# Substitutions in a minibinder against a bacterial peroxiredoxin family protein

The target was a peroxiredoxin family protein from bacteria.

Target sequence: MSSATLQALQHPVQPGICFDTEATMLQTEEAPTAGPDGGPDAGQADPSEAPPIRRLAIVVRDDAFDRLLTPLTFAWEMGRKGVEVDILFVLWSVRLLTHEGVLECRMDPRYAHREDWLKQRLQRDGDPLDIHAFFKLLASTGHVRLHGCRLAAMTFDVAEDDLLPESAGIMDPGVFLQTIAARADHCQYF

Starting binder sequence: QLNKKYFNGPETVALFIRFSLASDAENEDQREAVREAFEAYEEFADEGRSDEEKIEFLKEIVEEAKEEFEDNEFIQDLLDELLEILDEL

Modelled complex:
């Protein structure tokens, strides 16, 4: 590596790093192909080769920091690989899309006493430590859109001008259902 | 095709690299290597470094990551795009 000498002089990101890139389980048993069911366009029955999801719709209701990790991680795992993801933030969660509300995000009260433990693990593993950073990562993929529900925005006085730059705007839930969820390969509720 | 609009500094790029590599790591050795590289970056960055110095450090991390993930074509393409973004900051 041409920069190995520089790293030895300046940084601990270096040397003698023996990355073992061999997977411990590279070729495990695959599920057997199910018998043909007569569909000429039926894909391979191998579960590891199922057709990729192209469009994912997500509805988020809960505004607790820890409860958001799963839907945002689903969006990340799909969006970073080029799946088109649309998330509708309903009810209390719509305020997460605002400059003020995203700063007010808190742990689920039931688990708030474990917040430091959780955040130490997230930091150790390179995960985002706040929801705004996560939104920025999602938007940076180019494939994830964050919509505020119009009904929720009315209830909680969220205007277009309140929205984070990472947001895609306010959308009627009926429009979301008819134009996004109806075309999605999966729709997930959180 | 990453959306360049949201990469407004070396810290945003650093987080994107770290999360991307951690997400594609296949074993504990790769996860540990990613963690160690970015712990070193954080220590470097906490010493009052300029953005230019941070960008150069991140470029070195990217080159190490290309070796570590050499069999992952998705990561190779992503890291090449992130190098372009680092050059334009």
């Amino acid at each position: 590596m041409s920069s190995a000498t520089l790293q030895a002089l300046q940084h601990p990101v270096q040397p003698g790093i023996c990355f073992d890139t061999e997977a411990t389980m590279l070729q495990t048993e695959e599920a057997p192909t199910a018998g043909p069911d007569g569909g000429p366009d039926a894909g391979q029955a191998d579960p590891s080769e199922a057709p990729p999801i192209r469009r994912l719709a997500i509805v988020v209701r809960d505004d607790a920091f820890d409860r958001l990790l799963t839907p945002l991680t689903f969006a990340w795992e799909m969006g970073r690989k080029g799946v088109e993801v649309d998330i509708l933030f309903v009810l209390w969660s719509v305020r997460l899309l605002t400059h003020e509300g995203v700063l007010e995000c808190r742990m689920d009260p039931r688990y708030a006493h474990r917040e430091d433990w959780l955040k130490q693990r997230l930091q150790r593993d390179g995960d985002p430590l706040d929801i705004h950073a996560f939104f920025k990562l999602l938007a940076s993929t180019g494939h994830v859109r964050l919509h505020g529900c119009r009904l929720a925005a009315m209830t909680f006085d969220v205007a277009e001008d309140d929205l984070l730059p990472e947001s895609a705007g306010i959308m009627d839930p009926g429009v979301f259902l008819q134009t996004i969820a109806a075309r999605a390969d999966h729709c997930q509720y959180f | 095709q990453l959306n360049k609009k949201y990469f407004n500094g070396p810290e945003t790029v650093a987080l994107f690299i770290r999360f991307s590599l951690a997400s594609d790591a296949e074993n504990e050795d790769q996860r540990e290597a990613v963690r160690e590289a970015f712990e070193a970056y954080e220590e470097f960055a906490d010493e009052g470094r300029s953005d230019e110095e941070k960008i150069e450090f991140l470029k070195e991390i990217v080159e190490e990551a290309k070796e570590e993930f050499e069999d992952n074509e998705f990561i190779q393409d992503l890291l090449d795009e992130l190098l372009e973004i680092l050059d334009e900051l």

Every structure and every effect on binding described here was predicted by computation, and none was measured.

## Round 1: F19N+A40I+E60K+E68Y

Binder F19, in helix 1, lay against target W76, D127, P128, F134 and L137, while A40, E60 and E68 had no stable partners. Together, the four substitutions were predicted to be harmful.

The binder shifted. N19 kept target W76 and L137 and hydrogen-bonded to the G126 backbone, while Y68 met the target's F19, D20 and T24. A polar amide probably suited the largely hydrophobic patch poorly, although the other substitutions could share the blame. The starting sequence remained the working design.

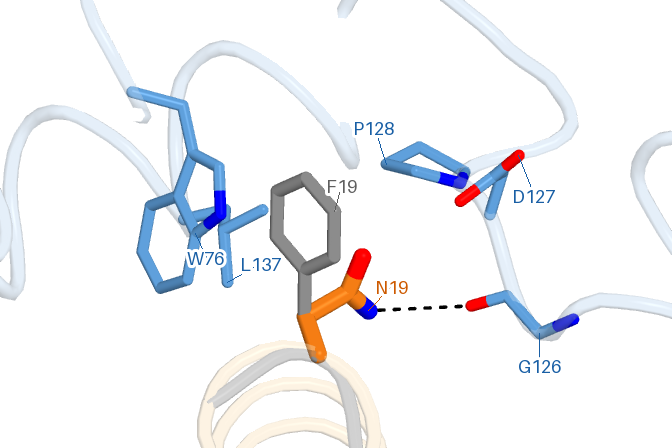
F19N near target W76, G126, P128 and L137, with the old binder overlaid on the new pose, the old side chain gray, the new one orange and target residues blue. These views use one predicted model apiece and draw its polar contacts as dashes; a bond that most other predictions lack is treated as absent in the text.

## Round 2: Q1S+G9D+R31K+L89Q

Binder Q1 grazed target T141 and G142, and G9, R31 and L89 made no lasting contact. This set was predicted to be helpful, and it became the working design.

S1 also brushed target H143, but the other three positions still lacked stable partners. Elsewhere, binder L15 gained target P128 and binder F16 lost S140. These small changes did not explain the gain, and no single substitution could be credited.

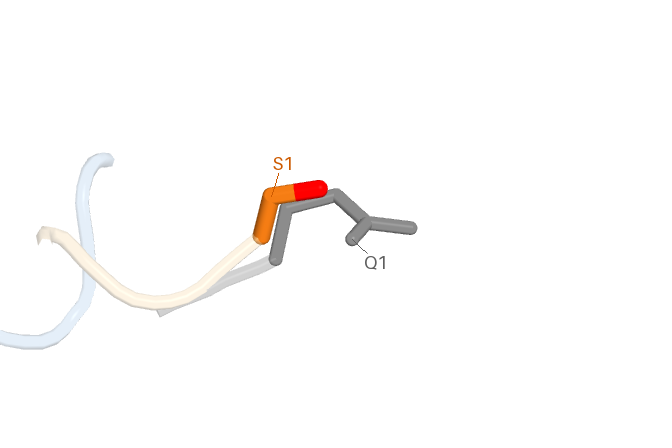
Q1S, with no target residue near enough to be drawn.

## Round 3: R18Y

In helix 1, binder R18 hydrogen-bonded to the backbone of target R124 and rested on G126. Tyrosine here was predicted to be very harmful.

No reliable pose emerged, so its contacts were unknown. Arginine's long, flexible side chain can donate hydrogen bonds to exposed backbone at a helix end, which a rigid ring might struggle to reach. The substitution was dropped.

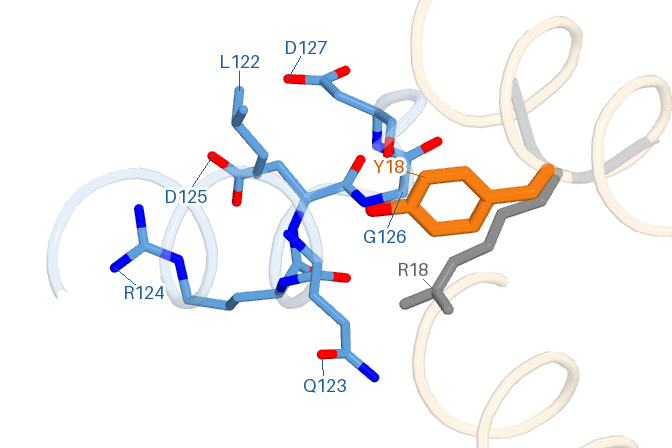
R18Y, overlaid on the earlier pose, near target Q123, R124, D125 and G126.

## Round 4: Y6A

Binder Y6, in the N-terminal loop, spread across target K136, A139, S140 and E166. The prediction for alanine was harmful, so tyrosine stayed.

A6 touched only S140, and the binder moved, bringing its N3 into a hydrogen bond with the target A139 backbone and its L15 against A133. A methyl group presumably covered too little of the surface that the ring had buried.

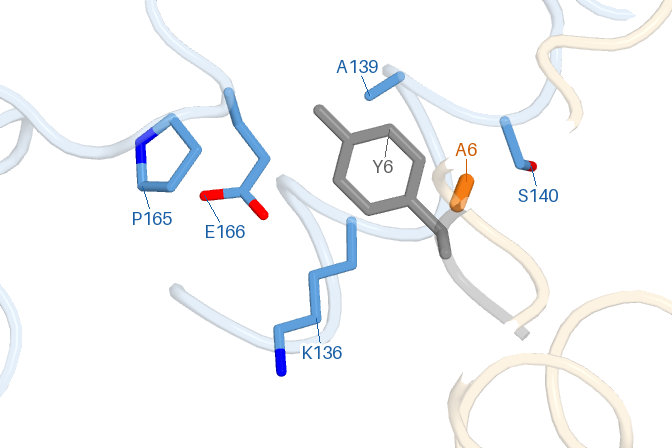
Y6A beside target K136, A139, S140, P165 and E166.

## Round 5: S23M+D24E+R35Q+F74Y

Binder S23 hydrogen-bonded to target W76 and lay against R80, and D24 formed salt bridges with R80 and K81. F74, in helix 4, leaned on that same basic pair, while R35 grazed target R124. The combination was predicted to be harmful and was set aside.

In a shifted pose, M23 touched target W76, E77 and R80 but made no hydrogen bond. E24 and Y74 both engaged R80 and lost K81, and Q35 still grazed R124. Losing the serine's bond or the K81 contacts may have outweighed Y74's new hydrogen bonds to R80, but the effects could not be separated.

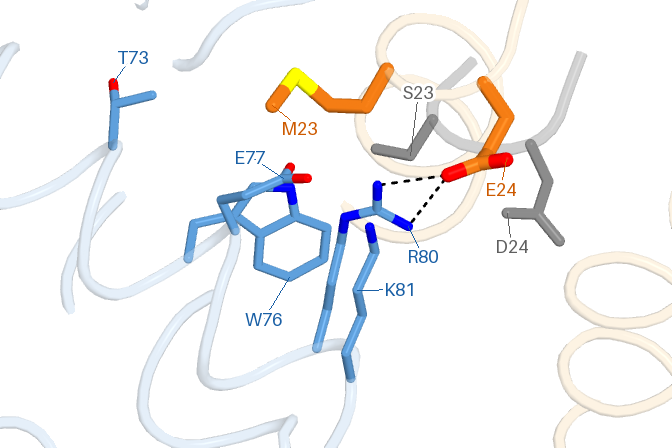
S23M and D24E near target W76, E77, R80 and K81.

## Round 6: L2S

Near the N-terminus, binder L2 only skimmed target S140 and T141. Serine was predicted to be highly harmful.

S2 had no stable contact, and neighboring N3 exchanged its backbone-to-backbone hydrogen bond with target S140 for another kind of bond to that backbone. Leucine may have helped position the loop, though the contacts hardly accounted for so large a penalty. L2 was retained.

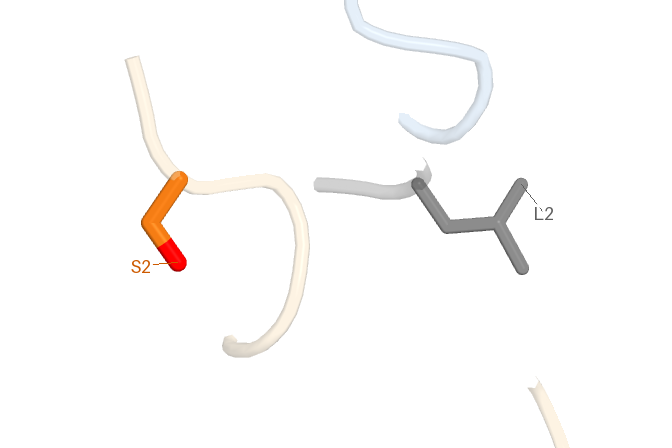
L2S, with the old binder overlaid on the new pose and no target residue close enough to show.

## Round 7: Y6A+F16Y+S23T+E36D

Binder Y6 covered target K136, A139, S140 and E166, and F16 sat on W76 and L137. S23 contacted W76 and R80, while E36 had no regular partner. Changing all four was predicted to be very harmful, and none was kept.

The complex could not be modelled with confidence. Y6A had already been unfavorable alone, and F16Y may have added a hydroxyl to a hydrophobic contact, but the source of the additional loss remained uncertain.

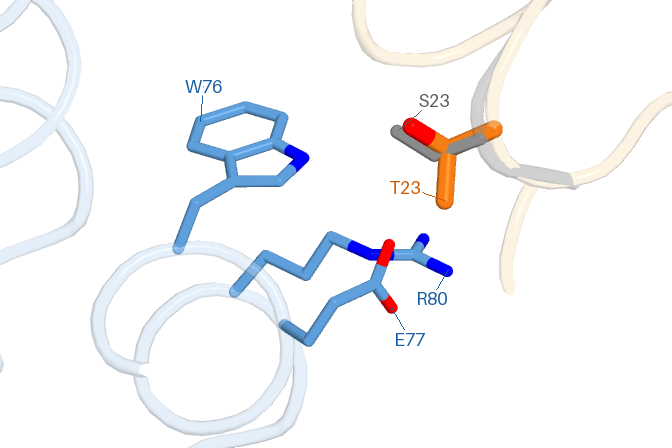
S23T, overlaid on the earlier pose, near target W76, E77 and R80.

## Round 8: S23T

Binder S23, with its hydrogen bond to target W76 and its contact with R80, was now changed alone. Threonine was predicted to be harmless, with no clear gain, so the working design kept serine.

T23 preserved both interactions, probably because it also offers a small side chain with a hydroxyl. Binder D24 lost its salt bridge to target K81, suggesting that this link was dispensable. S23T was therefore unlikely to explain round 7 by itself.

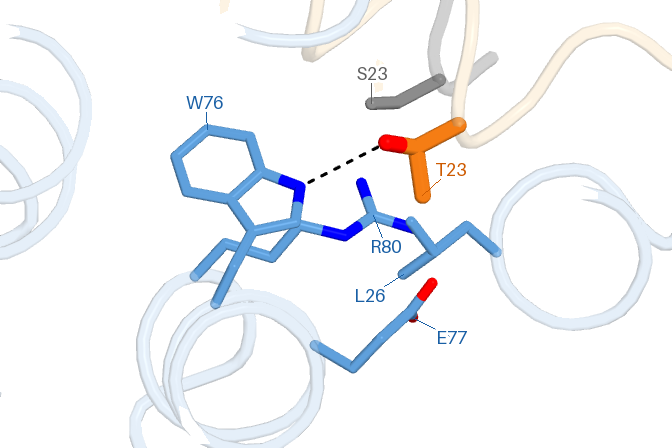
S23T beside target W76, E77 and R80.

## Round 9: L15F

Binder L15, in helix 1, nestled against target P128 and L137. The larger phenylalanine was predicted to be severely harmful.

F15 made only glancing contacts with target G126, P128, A133 and L137. Both side chains are hydrophobic, so shape was the likely problem: a flat ring apparently could not settle where branched leucine did. Leucine stayed.

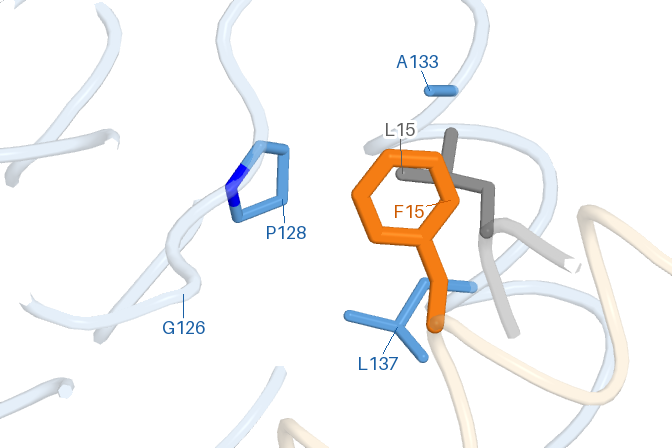
L15F among target G126, P128, A133 and L137.

## Round 10: S20W

Binder S20, also in helix 1, lightly touched target W76 and R80. Tryptophan at this position was predicted to be very harmful and was discarded.

The variant gave no dependable pose. One plausible reading was that serine faced a narrow gap, where a bulky indole would keep the helix from seating. A light contact need not mean spare room.

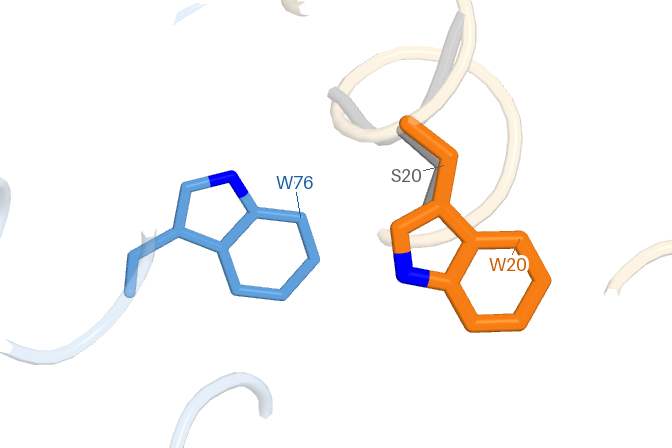
S20W, overlaid on the earlier pose, next to target W76.

## Round 11: S1Y

The binder's first residue, S1, brushed target T141, G142 and H143. Replacing it with tyrosine was predicted to be harmful.

Y1 brushed the same three residues, so the extra bulk bought no firmer packing. The contacts offered no explanation for the loss, and S1 remained.

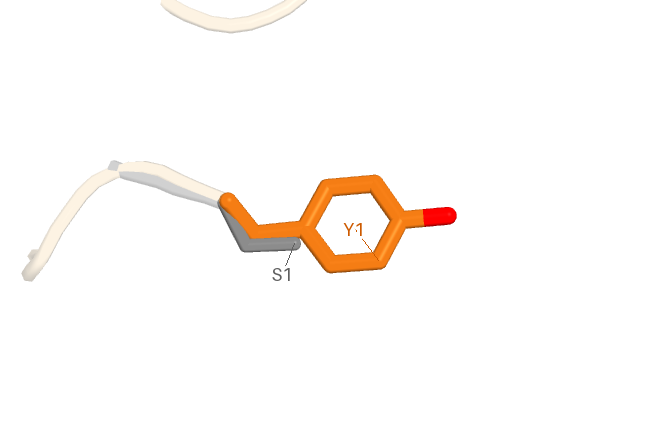
S1Y, with no target residue within drawing range.

## Round 12: N3T

Binder N3 lay against target S140, and their backbones shared a hydrogen bond. The substitution was predicted to be harmful, leaving asparagine in place.

T3 kept both interactions, so contacts again gave no answer. Threonine branches close to the backbone and favors different conformations from asparagine, which might have strained the loop.

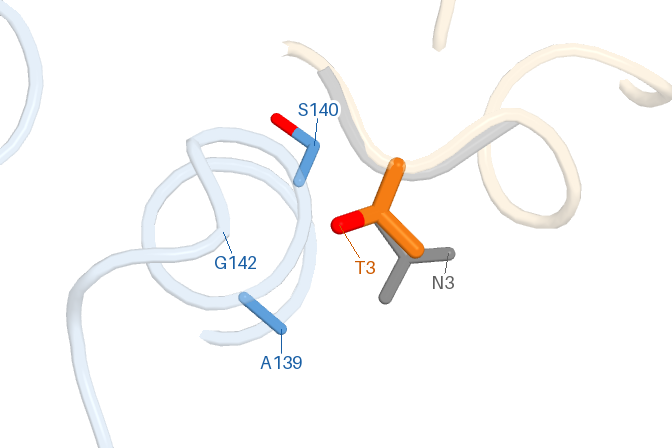
N3T near target A139, S140 and G142.

## Round 13: D24W

Binder D24 paired its negative charge with target R80 and K81. For tryptophan, the prediction was strongly harmful, and aspartate was kept.

W24 only skimmed R80, both salt bridges disappeared, and the binder shifted. A bulky neutral residue probably could not replace an acid facing two positive charges. Since losing K81 alone had been tolerated in round 8, R80 may have been the more important partner.

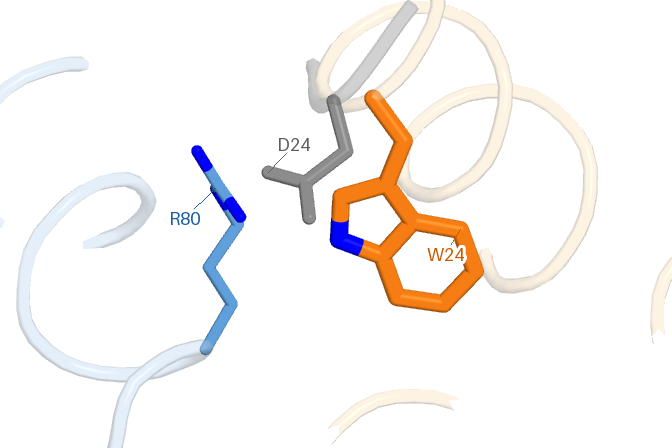
D24W beside target R80, with the old binder overlaid on the new pose.

## Round 14: L2F+Y6L+R18K+D24E

Binder L2 skimmed target S140 and T141, and Y6 covered K136, A139, S140 and E166. R18 engaged the R124 backbone and G126, while D24 paired with R80 and K81. These four substitutions were predicted to be very harmful together and were not carried forward.

F2 remained a light contact and E24 kept both salt bridges, but L6 reached only target A139 and S140, and K18 lost all stable contact. Helix 1 gained some contacts while losing those with target P128 and F134 and the one between binder F16 and L137. The losses at positions 6 and 18 echoed earlier rounds and were plausible causes, though neither was isolated.

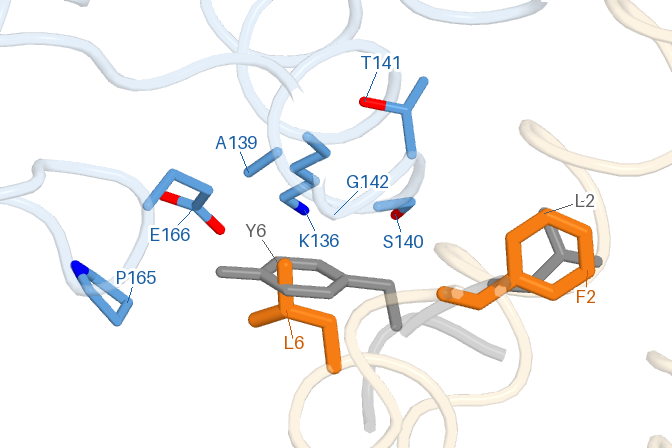
Y6L and L2F near target K136, A139, S140, T141 and E166.

## Round 15: F19M

Binder F19 still lay against target W76, D127, P128, F134 and L137. Methionine was predicted to be helpful and entered the working design.

M19 kept W76, P128 and L137 but gave up D127 and F134. As the binder shifted, its L15 reached target A133 and its S23 gained a hydrogen bond to E77. Unlike the asparagine of round 1, methionine preserved the hydrophobic character, and its flexibility may have let the helix seat better.

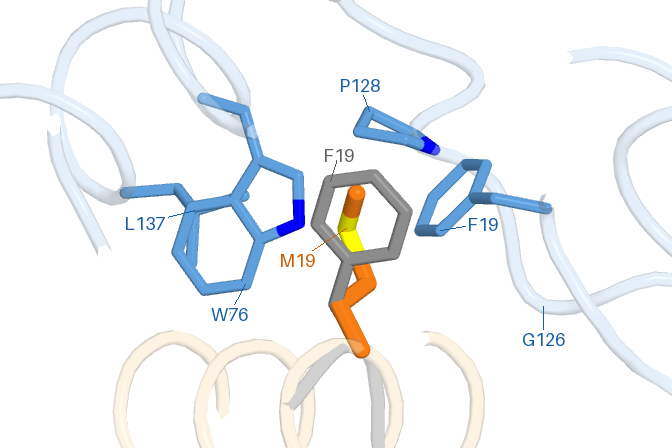
F19M near target W76, G126, P128 and L137, with the old binder overlaid on the new pose.

## The final design and what the target wants

The best design overall carried Q1S+G9D+F19M+R31K+L89Q. It was predicted to be much better than the start and had a confidently modelled interface, in which binder D9 now formed a salt bridge with target K136 and T12 rested on the same lysine.

Final binder sequence: SLNKKYFNDPETVALFIRMSLASDAENEDQKEAVREAFEAYEEFADEGRSDEEKIEFLKEIVEEAKEEFEDNEFIQDLLDELLEILDEQ

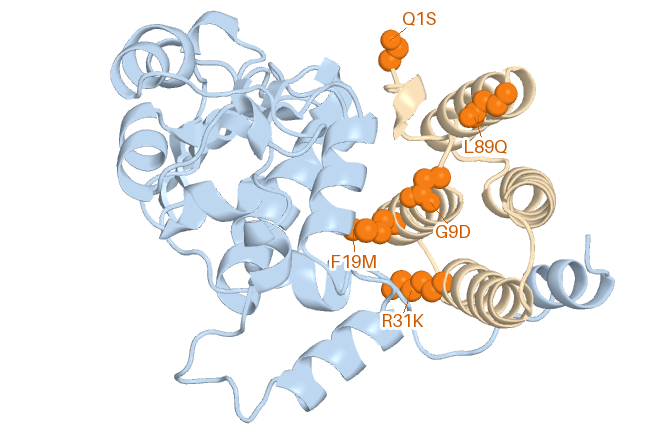
The final complex, with the target pale blue, the binder pale orange and side chains that differ from the start as orange spheres.

The predictions favored a hydrophobic face on binder helix 1 against target W76, P128 and L137: leucine at 15, methionine at 19 and phenylalanine at 16, though position 16 was never changed alone. Beside it, they favored a small residue at 20, serine or threonine at 23 to bond with W76, and an acid at 24 facing R80 and K81, where F74 also leaned. Arginine was preferred at 18, although only its G126 contact persisted in the final model.

In the binder's N-terminal loop, the predictions favored keeping S1, L2 and N3, with N3 and F7 against target S140 and the Y6 ring spanning K136, A139, S140 and E166. They argued against shrinking position 6, against aromatic residues at 1, 15, 18, 20 and 24, and, less certainly, against a polar residue at 19.